The starting design is a nanobody modelled against a mostly helical patch on an EthD domain-containing protein from Candidatus Schekmanbacteria. All structures and binding effects here are computed, and none has been measured.

Target sequence: MLNIIVCYRLKPEVTNEEYEKYFKQEKYPLVMSFPSVNTFKLNRVMETLEGKGTADYVGVLEIESLASYQRDRETIEFQEFLSKWITFVEPSSINVSYVEEVRI

Starting nanobody: QVQLQESGGGLVQAGGSLRLSCAASGNIDSAIMEGWYRQAPGKEREFVASIIVGYLIFYADSVKGRFTISRDNAKNTVYLQMNSLKPEDTAVYYCAVVLRLGPSLGDFKTYWGQGTQVTVSS

In silico complex, binder last:
């Protein structure tokens, strides 16, 4: 299973409620419209159990392939989405990983 | 209000270089994206390069390594340096800017320039 893992903190002026409204109304429908995206789950960090918290949210995007995902990123729609999303999050907190499930 | 005007297009031989400029006639300090797009006859407008302000610069795979986007804040101008030009780069090039108009999460507007023709001859 191939996934994109996105971790980030919100900007101080953006509340969880405002961000999750944006996610439900705009981000989720748009991201799911891209051909490379199979599933998209957003996880809110409720509590950091050990260590210092480095993220407010963890997004998990299941994709067909890295190549198809990169093609989606080259669309006008994706670039506009990305520019808007960056206004809600701390850019220095963003970590994006392309990961493969290690199966038993 | 913002108006964008591209310049620097023209006819150039393959392997040559051009620098496109996009001058803004208004304040674009609130820009969240500054980008270049192009449209060849009979094709859809396609992404070329973008600056996502405060984050990263992106390029389409077809131009990566040959084109460089940049901004001169003092001149309120966005540039596209195009090197190693190919006939396939022939198109009308448009600049675009996305501005944040207010504090609301949906308060954004995209402004487009009128376009400048780039023709790359073999």
């Amino acid at each position: 299973m191939l996934n994109i893992i996105v971790c980030y903190r919100l900007k101080p002026e953006v509340t969880n409620e405002e961000y999750e409204k944006y996610f439900k109304q705009e981000k989720y429908p748009l991201v799911m419209s891209f051909p490379s995206v199979n599933t998209f789950k957003l996880n809110r960090v409720m509590e950091t159990l050990e260590g210092k918290g480095t993220a407010d949210y963890v997004g998990v995007l299941e994709i067909e392939s890295l190549a198809s995902y990169q093609r989606d990123r080259e669309t006008i729609e994706f670039q506009e989405f990305l520019s808007k999303w960056i206004t809600f999050v701390e850019p220095s907190s963003i970590n994006v990983s392309y990961v493969e499930e290690v199966r038993i | 209000q913002v108006q964008l005007q591209e310049s620097g297009g023209g006819l150039v031989q393959a392997g040559g270089s051009l620098r496109l400029s996009c001058a803004a006639s208004g304040n674009i300090d609130s820009a969240i994206m500054e980008g270049w797009y192009r449209q060849a006859p009979g094709k859809e407008r396609e992404f070329v390069a973008s600056i996502i302000v405060g984050y990263l610069i992106f390029y389409a795979d077809s131009v990566k390594g040959r084109f460089t986007i940049s901004r001169d804040n003092a001149k309120n101008t966005v540039y596209l340096q195009m090197n190693s030009l190919k006939p396939e780069d022939t198109a009308v090039y448009y600049c675009a800017v996305v501005l944040r108009l207010g504090p609301s999460l949906g308060d954004f507007k995209t402004y487009w320039g009128q376009g400048t023709q780039v023709t790359v001859s073999s």

Numbering is sequential along each chain, without an antibody scheme. The binder's CDR1 lies on target Gln79, Ser83, Lys84 and Thr87, CDR2 reaches Leu82, Ile86 and Ile94, and CDR3 meets Glu80, Lys84, Thr87 and Phe88. The framework contributes too, around target Glu74 and Ile76. Each mutant is built on the incumbent, the best design so far, and compared with it.

## Mutant 1

The binder gets asparagine in place of Met33, valine in place of Phe58 and arginine in place of Gly106. It seems from the prediction that this mutant binds more strongly than the starting design.

Met33 merely rested on target Gln79 and Ser83, whereas Asn33 hydrogen-bonds to both. Gly106 hardly reached the target, but Arg106 forms a salt bridge with Glu18, hydrogen-bonds to Thr87 and lies against Phe88. Val58 gives up the phenylalanine's contact with target Leu82. The new polar pairings probably outweigh that loss, though no edit is isolated. All three carry forward.

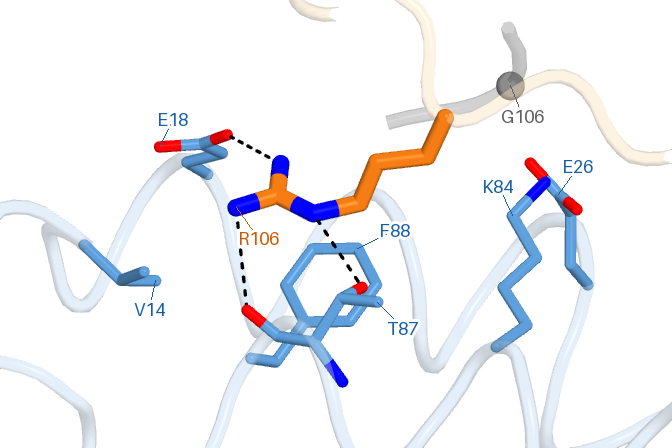
Arginine in place of Gly106 near target Glu18, Thr87 and Phe88, with the old side chain gray, the new one orange and target residues blue. Only one of the repeated predictions is pictured each time, with dashes for its possible hydrogen bonds; the text counts only contacts that most of the models share.

## Mutant 2

Next come glycine in place of Tyr55, aspartate in place of Tyr59 and tyrosine in place of Arg100. Judged against the incumbent, these confer diminished predicted binding.

Tyr55 covered target Ile86 and Ile94, which glycine cannot do, and position 59 loses its faint touch on Glu74. Tyr100 finds target Leu82, but the pose shifts and the binder's Arg106 loses its hydrogen bonds to Thr87. Stripping a ring from a hydrophobic patch is one plausible cost.

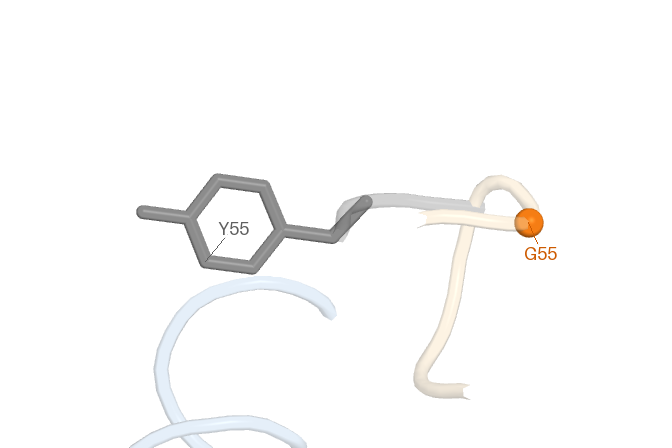
Glycine in place of Tyr55, with the old binder laid onto the new pose and no target residue close enough to draw.

## Mutant 3

This one has isoleucine in place of Val98 and threonine in place of Phe108. Its predicted grip on the target loosens sharply.

In the incumbent, Val98 touches target Ser83, and Phe108 lies across Lys84 and Thr87. The mutant has no reliable pose, so contacts cannot tell us which CDR3 edit matters.

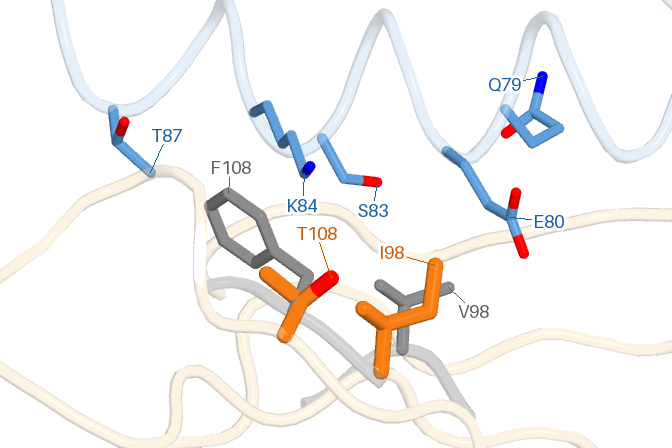
Isoleucine in place of Val98 and threonine in place of Phe108, near target Glu80, Ser83, Lys84 and Thr87.

## Mutant 4

The edits are phenylalanine in place of Tyr55 and aspartate in place of Thr110. It would seem that they leave predicted affinity far lower.

Again no trustworthy pose emerges. Phenylalanine retains the ring that sat on target Ile86 and Ile94 but lacks the hydroxyl. Thr110 hydrogen-bonded to target Glu80, so aspartate would put one acid beside another. Repulsion is a reasonable suspect, though unproven.

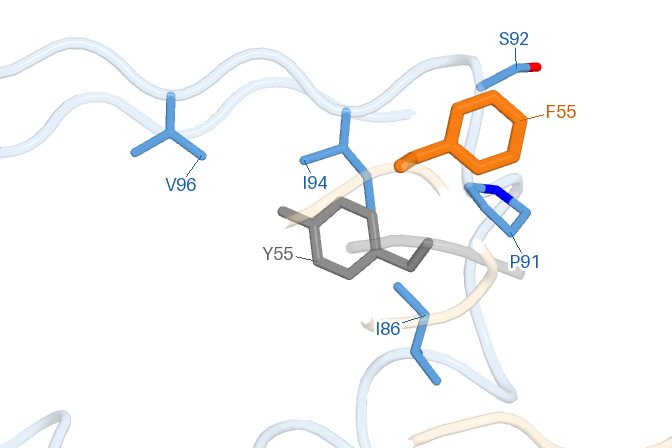
Phenylalanine in place of Tyr55, near target Ile86, Pro91, Ser92 and Ile94.

## Mutant 5

When isoleucine in place of Val98 is introduced alone, predicted binding is improved.

Valine touched only target Ser83, while the extra carbon reaches Gln79 and Glu80 too, apparently filling space along the helix. This also points to Thr108 as the likely trouble in mutant 3. Ile98 joins the incumbent.

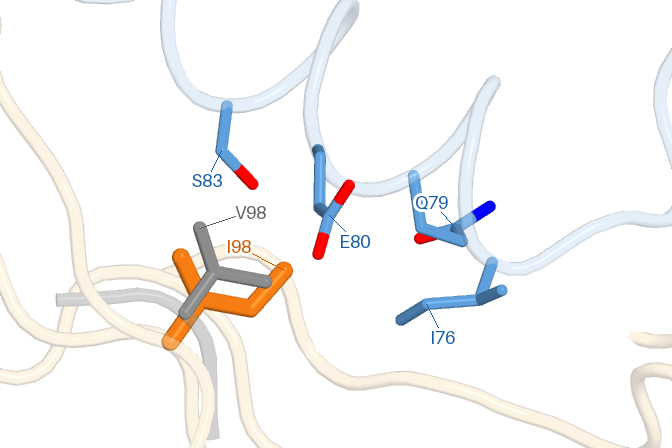
Isoleucine in place of Val98, near target Ile76, Gln79, Glu80 and Ser83.

## Mutant 6

Here we have asparagine in place of Ile32 and methionine in place of Val58. This mutant is predicted to bind more strongly than the incumbent.

Ile32 leaned on target Ser83 and Ile86, whereas Asn32 hydrogen-bonds to both the side chain and backbone of Ser83. The binder's Asn33 trades its own Ser83 bond for one to the Gln79 backbone. Val58 had no stable contact, but the longer methionine reaches target Phe78, a good hydrophobic partner. Binder Val53 also settles onto Ile86 and Pro91. Either edit could be responsible, and both are kept.

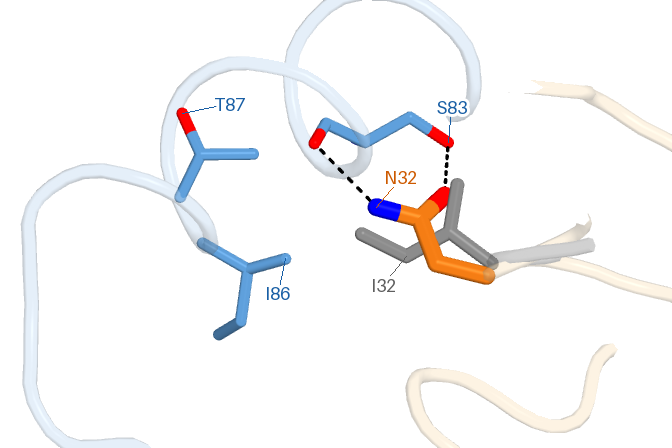
Asparagine in place of Ile32, near target Ser83, Ile86 and Thr87.

## Mutant 7

The only edit is asparagine in place of Ser50. Against the incumbent, it confers diminished binding in the model.

Both residues hydrogen-bond to target Gln79, but nearby the binder's Met58 leaves Phe78, Phe47 leaves Thr75 and Ala60 leaves Glu74. The bulkier amide may keep its bond at the expense of the surrounding fit.

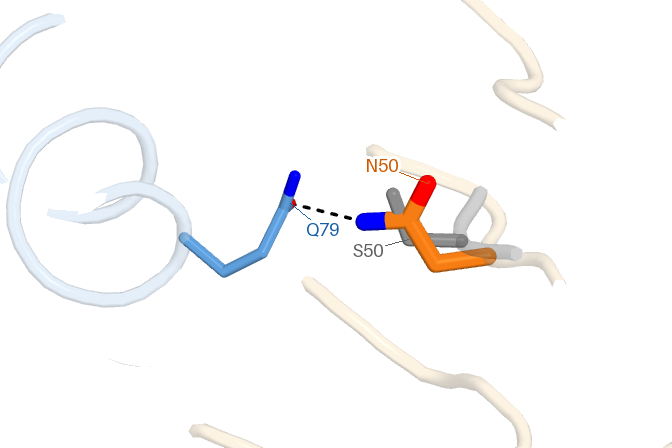
Asparagine in place of Ser50, beside target Gln79.

## Mutant 8

With isoleucine in place of Arg100 and valine in place of Arg106, the predicted grip loosens.

Ile100 sits on target Ser83 and Thr87, where arginine only grazed Thr87. Val106 holds on to Lys84, but the Glu18 salt bridge, the Thr87 hydrogen bond and the Phe88 contact all go. Added packing apparently cannot replace the reach and charge of Arg106.

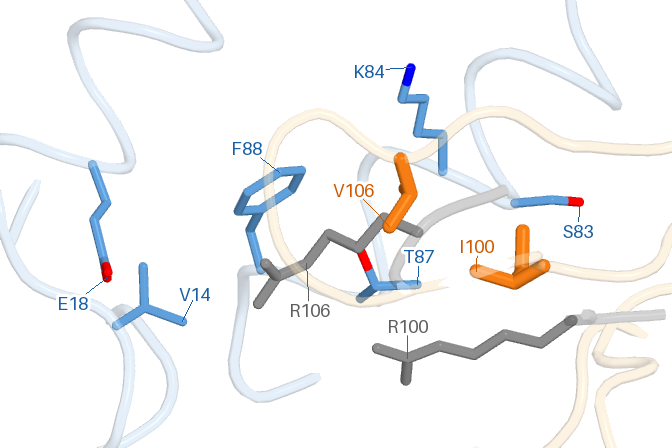
Valine in place of Arg106 and isoleucine in place of Arg100, near target Glu18, Ser83, Lys84, Thr87 and Phe88.

## Mutant 9

Now try isoleucine in place of Phe108. It would seem that this leaves predicted affinity about where it was.

Isoleucine keeps target Ser83 and Lys84 and exchanges Thr87 for Glu80. Read alongside the threonine mutant, this suggests the position needs hydrophobic bulk but not necessarily a ring. The incumbent retains Phe108.

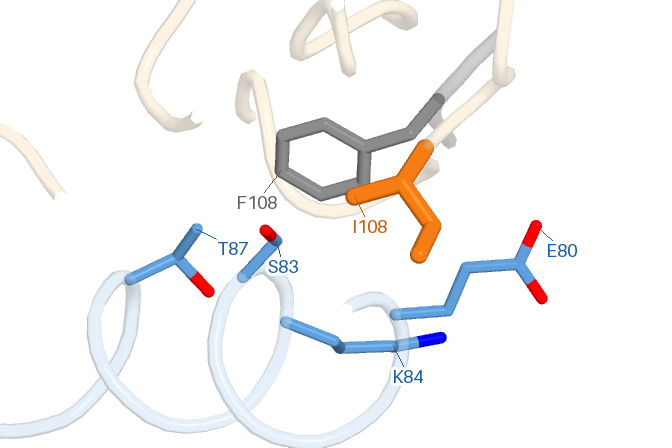
Isoleucine in place of Phe108, near target Glu80, Ser83, Lys84 and Thr87.

## Mutant 10

When isoleucine in place of Leu56 and aspartate in place of Arg100 are introduced, computed binding is weakened.

Both positions are marginal before and after, with 56 skimming target Ile86 and Pro91, and 100 skimming Thr87. Elsewhere, the binder's Arg106 loses its Glu18 salt bridge and Met58 moves from Phe78 to Leu82. The charge reversal might disturb CDR3, but the local contacts do not settle it.

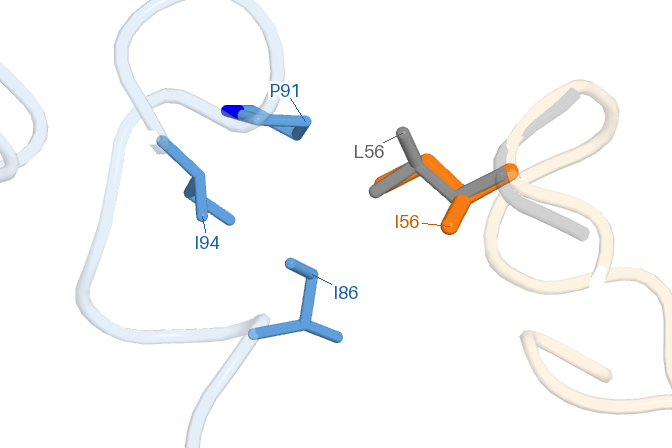
Isoleucine in place of Leu56, near target Ile86, Pro91 and Ile94.

## Mutant 11

This mutant carries methionine in place of Leu56. It is expected to bind about as strongly as the incumbent.

Leucine only brushed target Ile86, Pro91 and Ile94, and methionine makes no lasting contact. The binder's Ile52 and Tyr55 take over Ile86 from Val53, while Tyr55 loses its hydrogen bond to the Ser92 backbone. These exchanges seem to balance, and Leu56 stays.

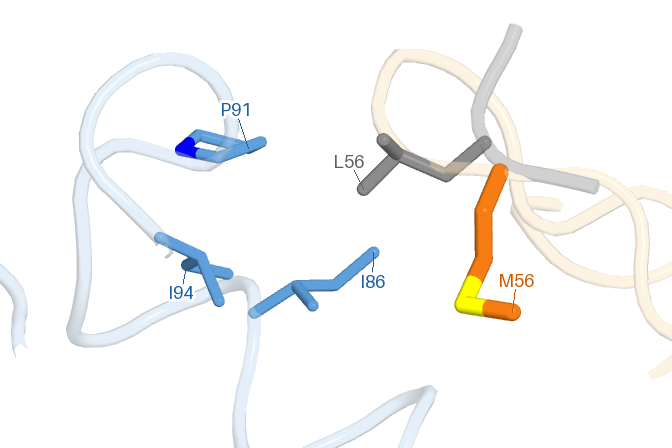
Methionine in place of Leu56, near target Ile86, Pro91 and Ile94.

## Mutant 12

The pair is leucine in place of Val53 and leucine in place of Met58. Judged against the incumbent, it confers diminished predicted binding.

Leu53 covers target Ile86 and Pro91 as valine did. Leu58 misses Phe78 and only grazes Gln79 and Leu82. Losing methionine's unbranched reach is a plausible cause, though the two edits are not separated.

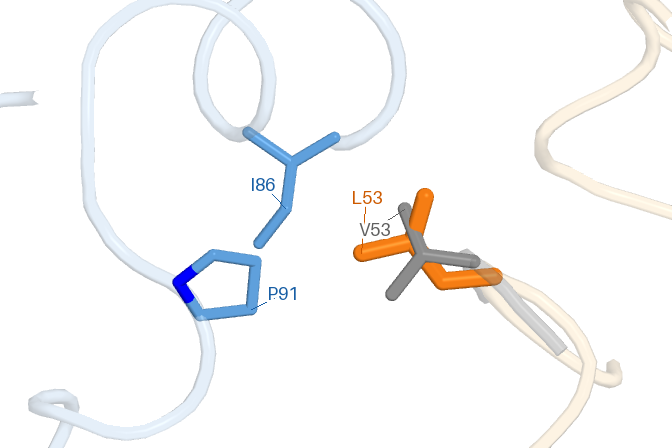
Leucine in place of Val53, near target Ile86 and Pro91.

## Mutant 13

This combines glutamate in place of Ser50, tryptophan in place of Val53 and leucine in place of Arg106. The modelled grip loosens drastically.

There is no dependable pose to read. Glutamate brings size and charge beside target Gln79, tryptophan could crowd Ile86 and Pro91, and leucine cannot pair with Glu18. Any of these might contribute.

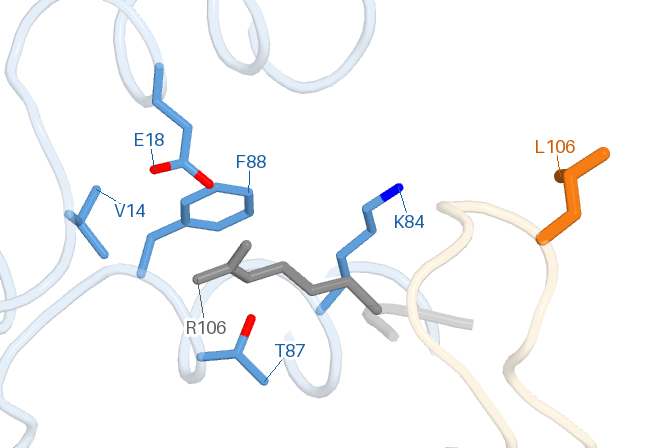
Leucine in place of Arg106, laid onto the earlier design's pose near target Glu18, Lys84, Thr87 and Phe88.

## Mutant 14

The single edit is lysine in place of Asn32. It would seem to leave predicted affinity lower.

Asparagine's hydrogen bonds to target Ser83 vanish, and lysine makes only glancing contact with Ser83 and Thr87. Binder Asn33 regains its Ser83 bond but drops the Gln79 backbone. A short amide appears to suit this spot better than a long, flexible cation.

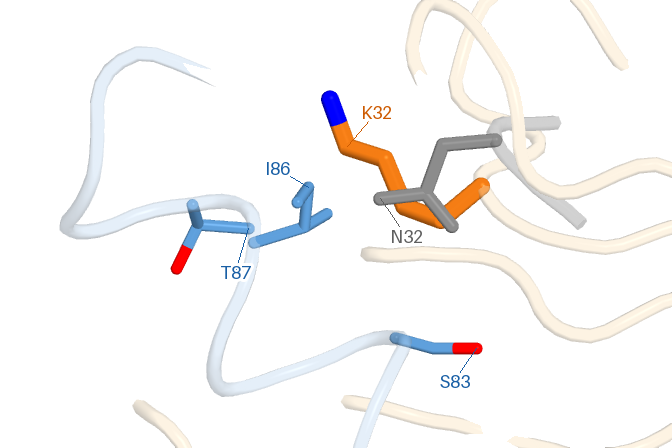
Lysine in place of Asn32, near target Ser83, Ile86 and Thr87.

## Mutant 15

When alanine in place of Val53 and glutamate in place of Thr110 are introduced, predicted binding is greatly weakened.

Alanine keeps target Ile86 but loses Pro91. Glu110 touches Ile76, yet replaces the hydrogen bond to Glu80 with a close approach of negative charges. Both mutants with an acid at 110 fare very poorly, which supports repulsion, although each has a second edit.

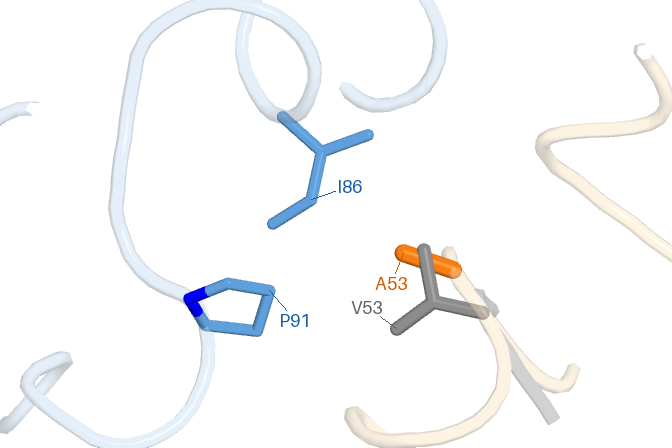
Alanine in place of Val53, near target Ile86 and Pro91.

## Mutant 16

Here the binder has asparagine in place of Ser50 and valine in place of Leu56. It seems from the model to bind less strongly than the incumbent.

Asn50 again keeps the hydrogen bond to target Gln79, but binder Phe47 comes off Thr75 and Gln79. Val56 loses leucine's light contacts. A new salt bridge from binder Asp107 to target Lys84 apparently does not compensate. The result agrees with that for Asn50 alone.

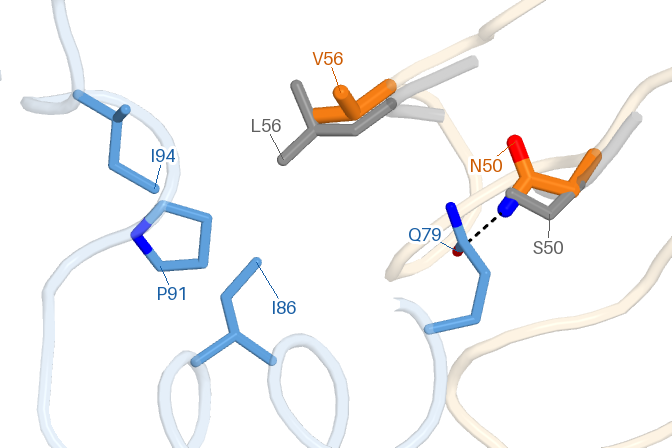
Asparagine in place of Ser50 and valine in place of Leu56, near target Gln79, Ile86, Pro91 and Ile94.

## What this target wants

The best design is mutant 6, carrying Asn32, Asn33, Met58, Ile98 and Arg106. Its modelled interface is confident, and its predicted binding is far better than the starting design's.

Final nanobody: QVQLQESGGGLVQAGGSLRLSCAASGNIDSANNEGWYRQAPGKEREFVASIIVGYLIMYADSVKGRFTISRDNAKNTVYLQMNSLKPEDTAVYYCAVILRLGPSLRDFKTYWGQGTQVTVSS

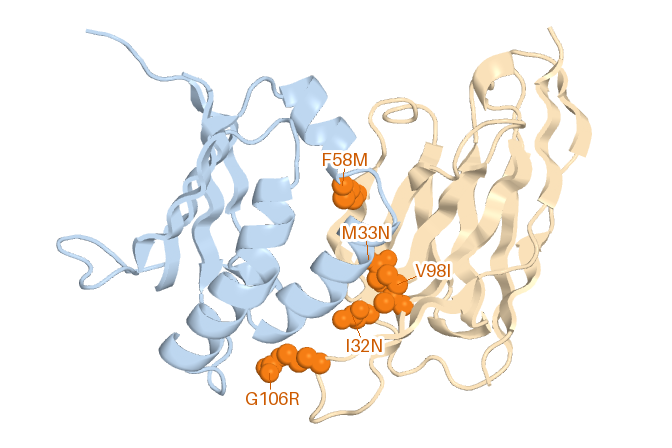
The final complex, with the target pale blue, the binder pale orange and side chains that differ from the start as orange spheres.

The predictions favor compact hydrogen-bonding groups against target Gln79, Glu80 and Ser83: asparagine at binder positions 32 and 33, serine at 50 and neutral threonine at 110. They favor arginine at 106, spanning target Glu18, Thr87 and Phe88.

Around these, the models prefer well-sized hydrophobic side chains: isoleucine at 98 and phenylalanine or isoleucine at 108 along the helix, methionine at 58 reaching target Phe78, and Val53 and Tyr55 near Pro91. Position 56 tolerates leucine or methionine.

The predictions argue against asparagine at 50 and lysine at 32. On evidence from combined edits, they also disfavor threonine at 108, giving up Arg106, and an acid at 110 facing target Glu80.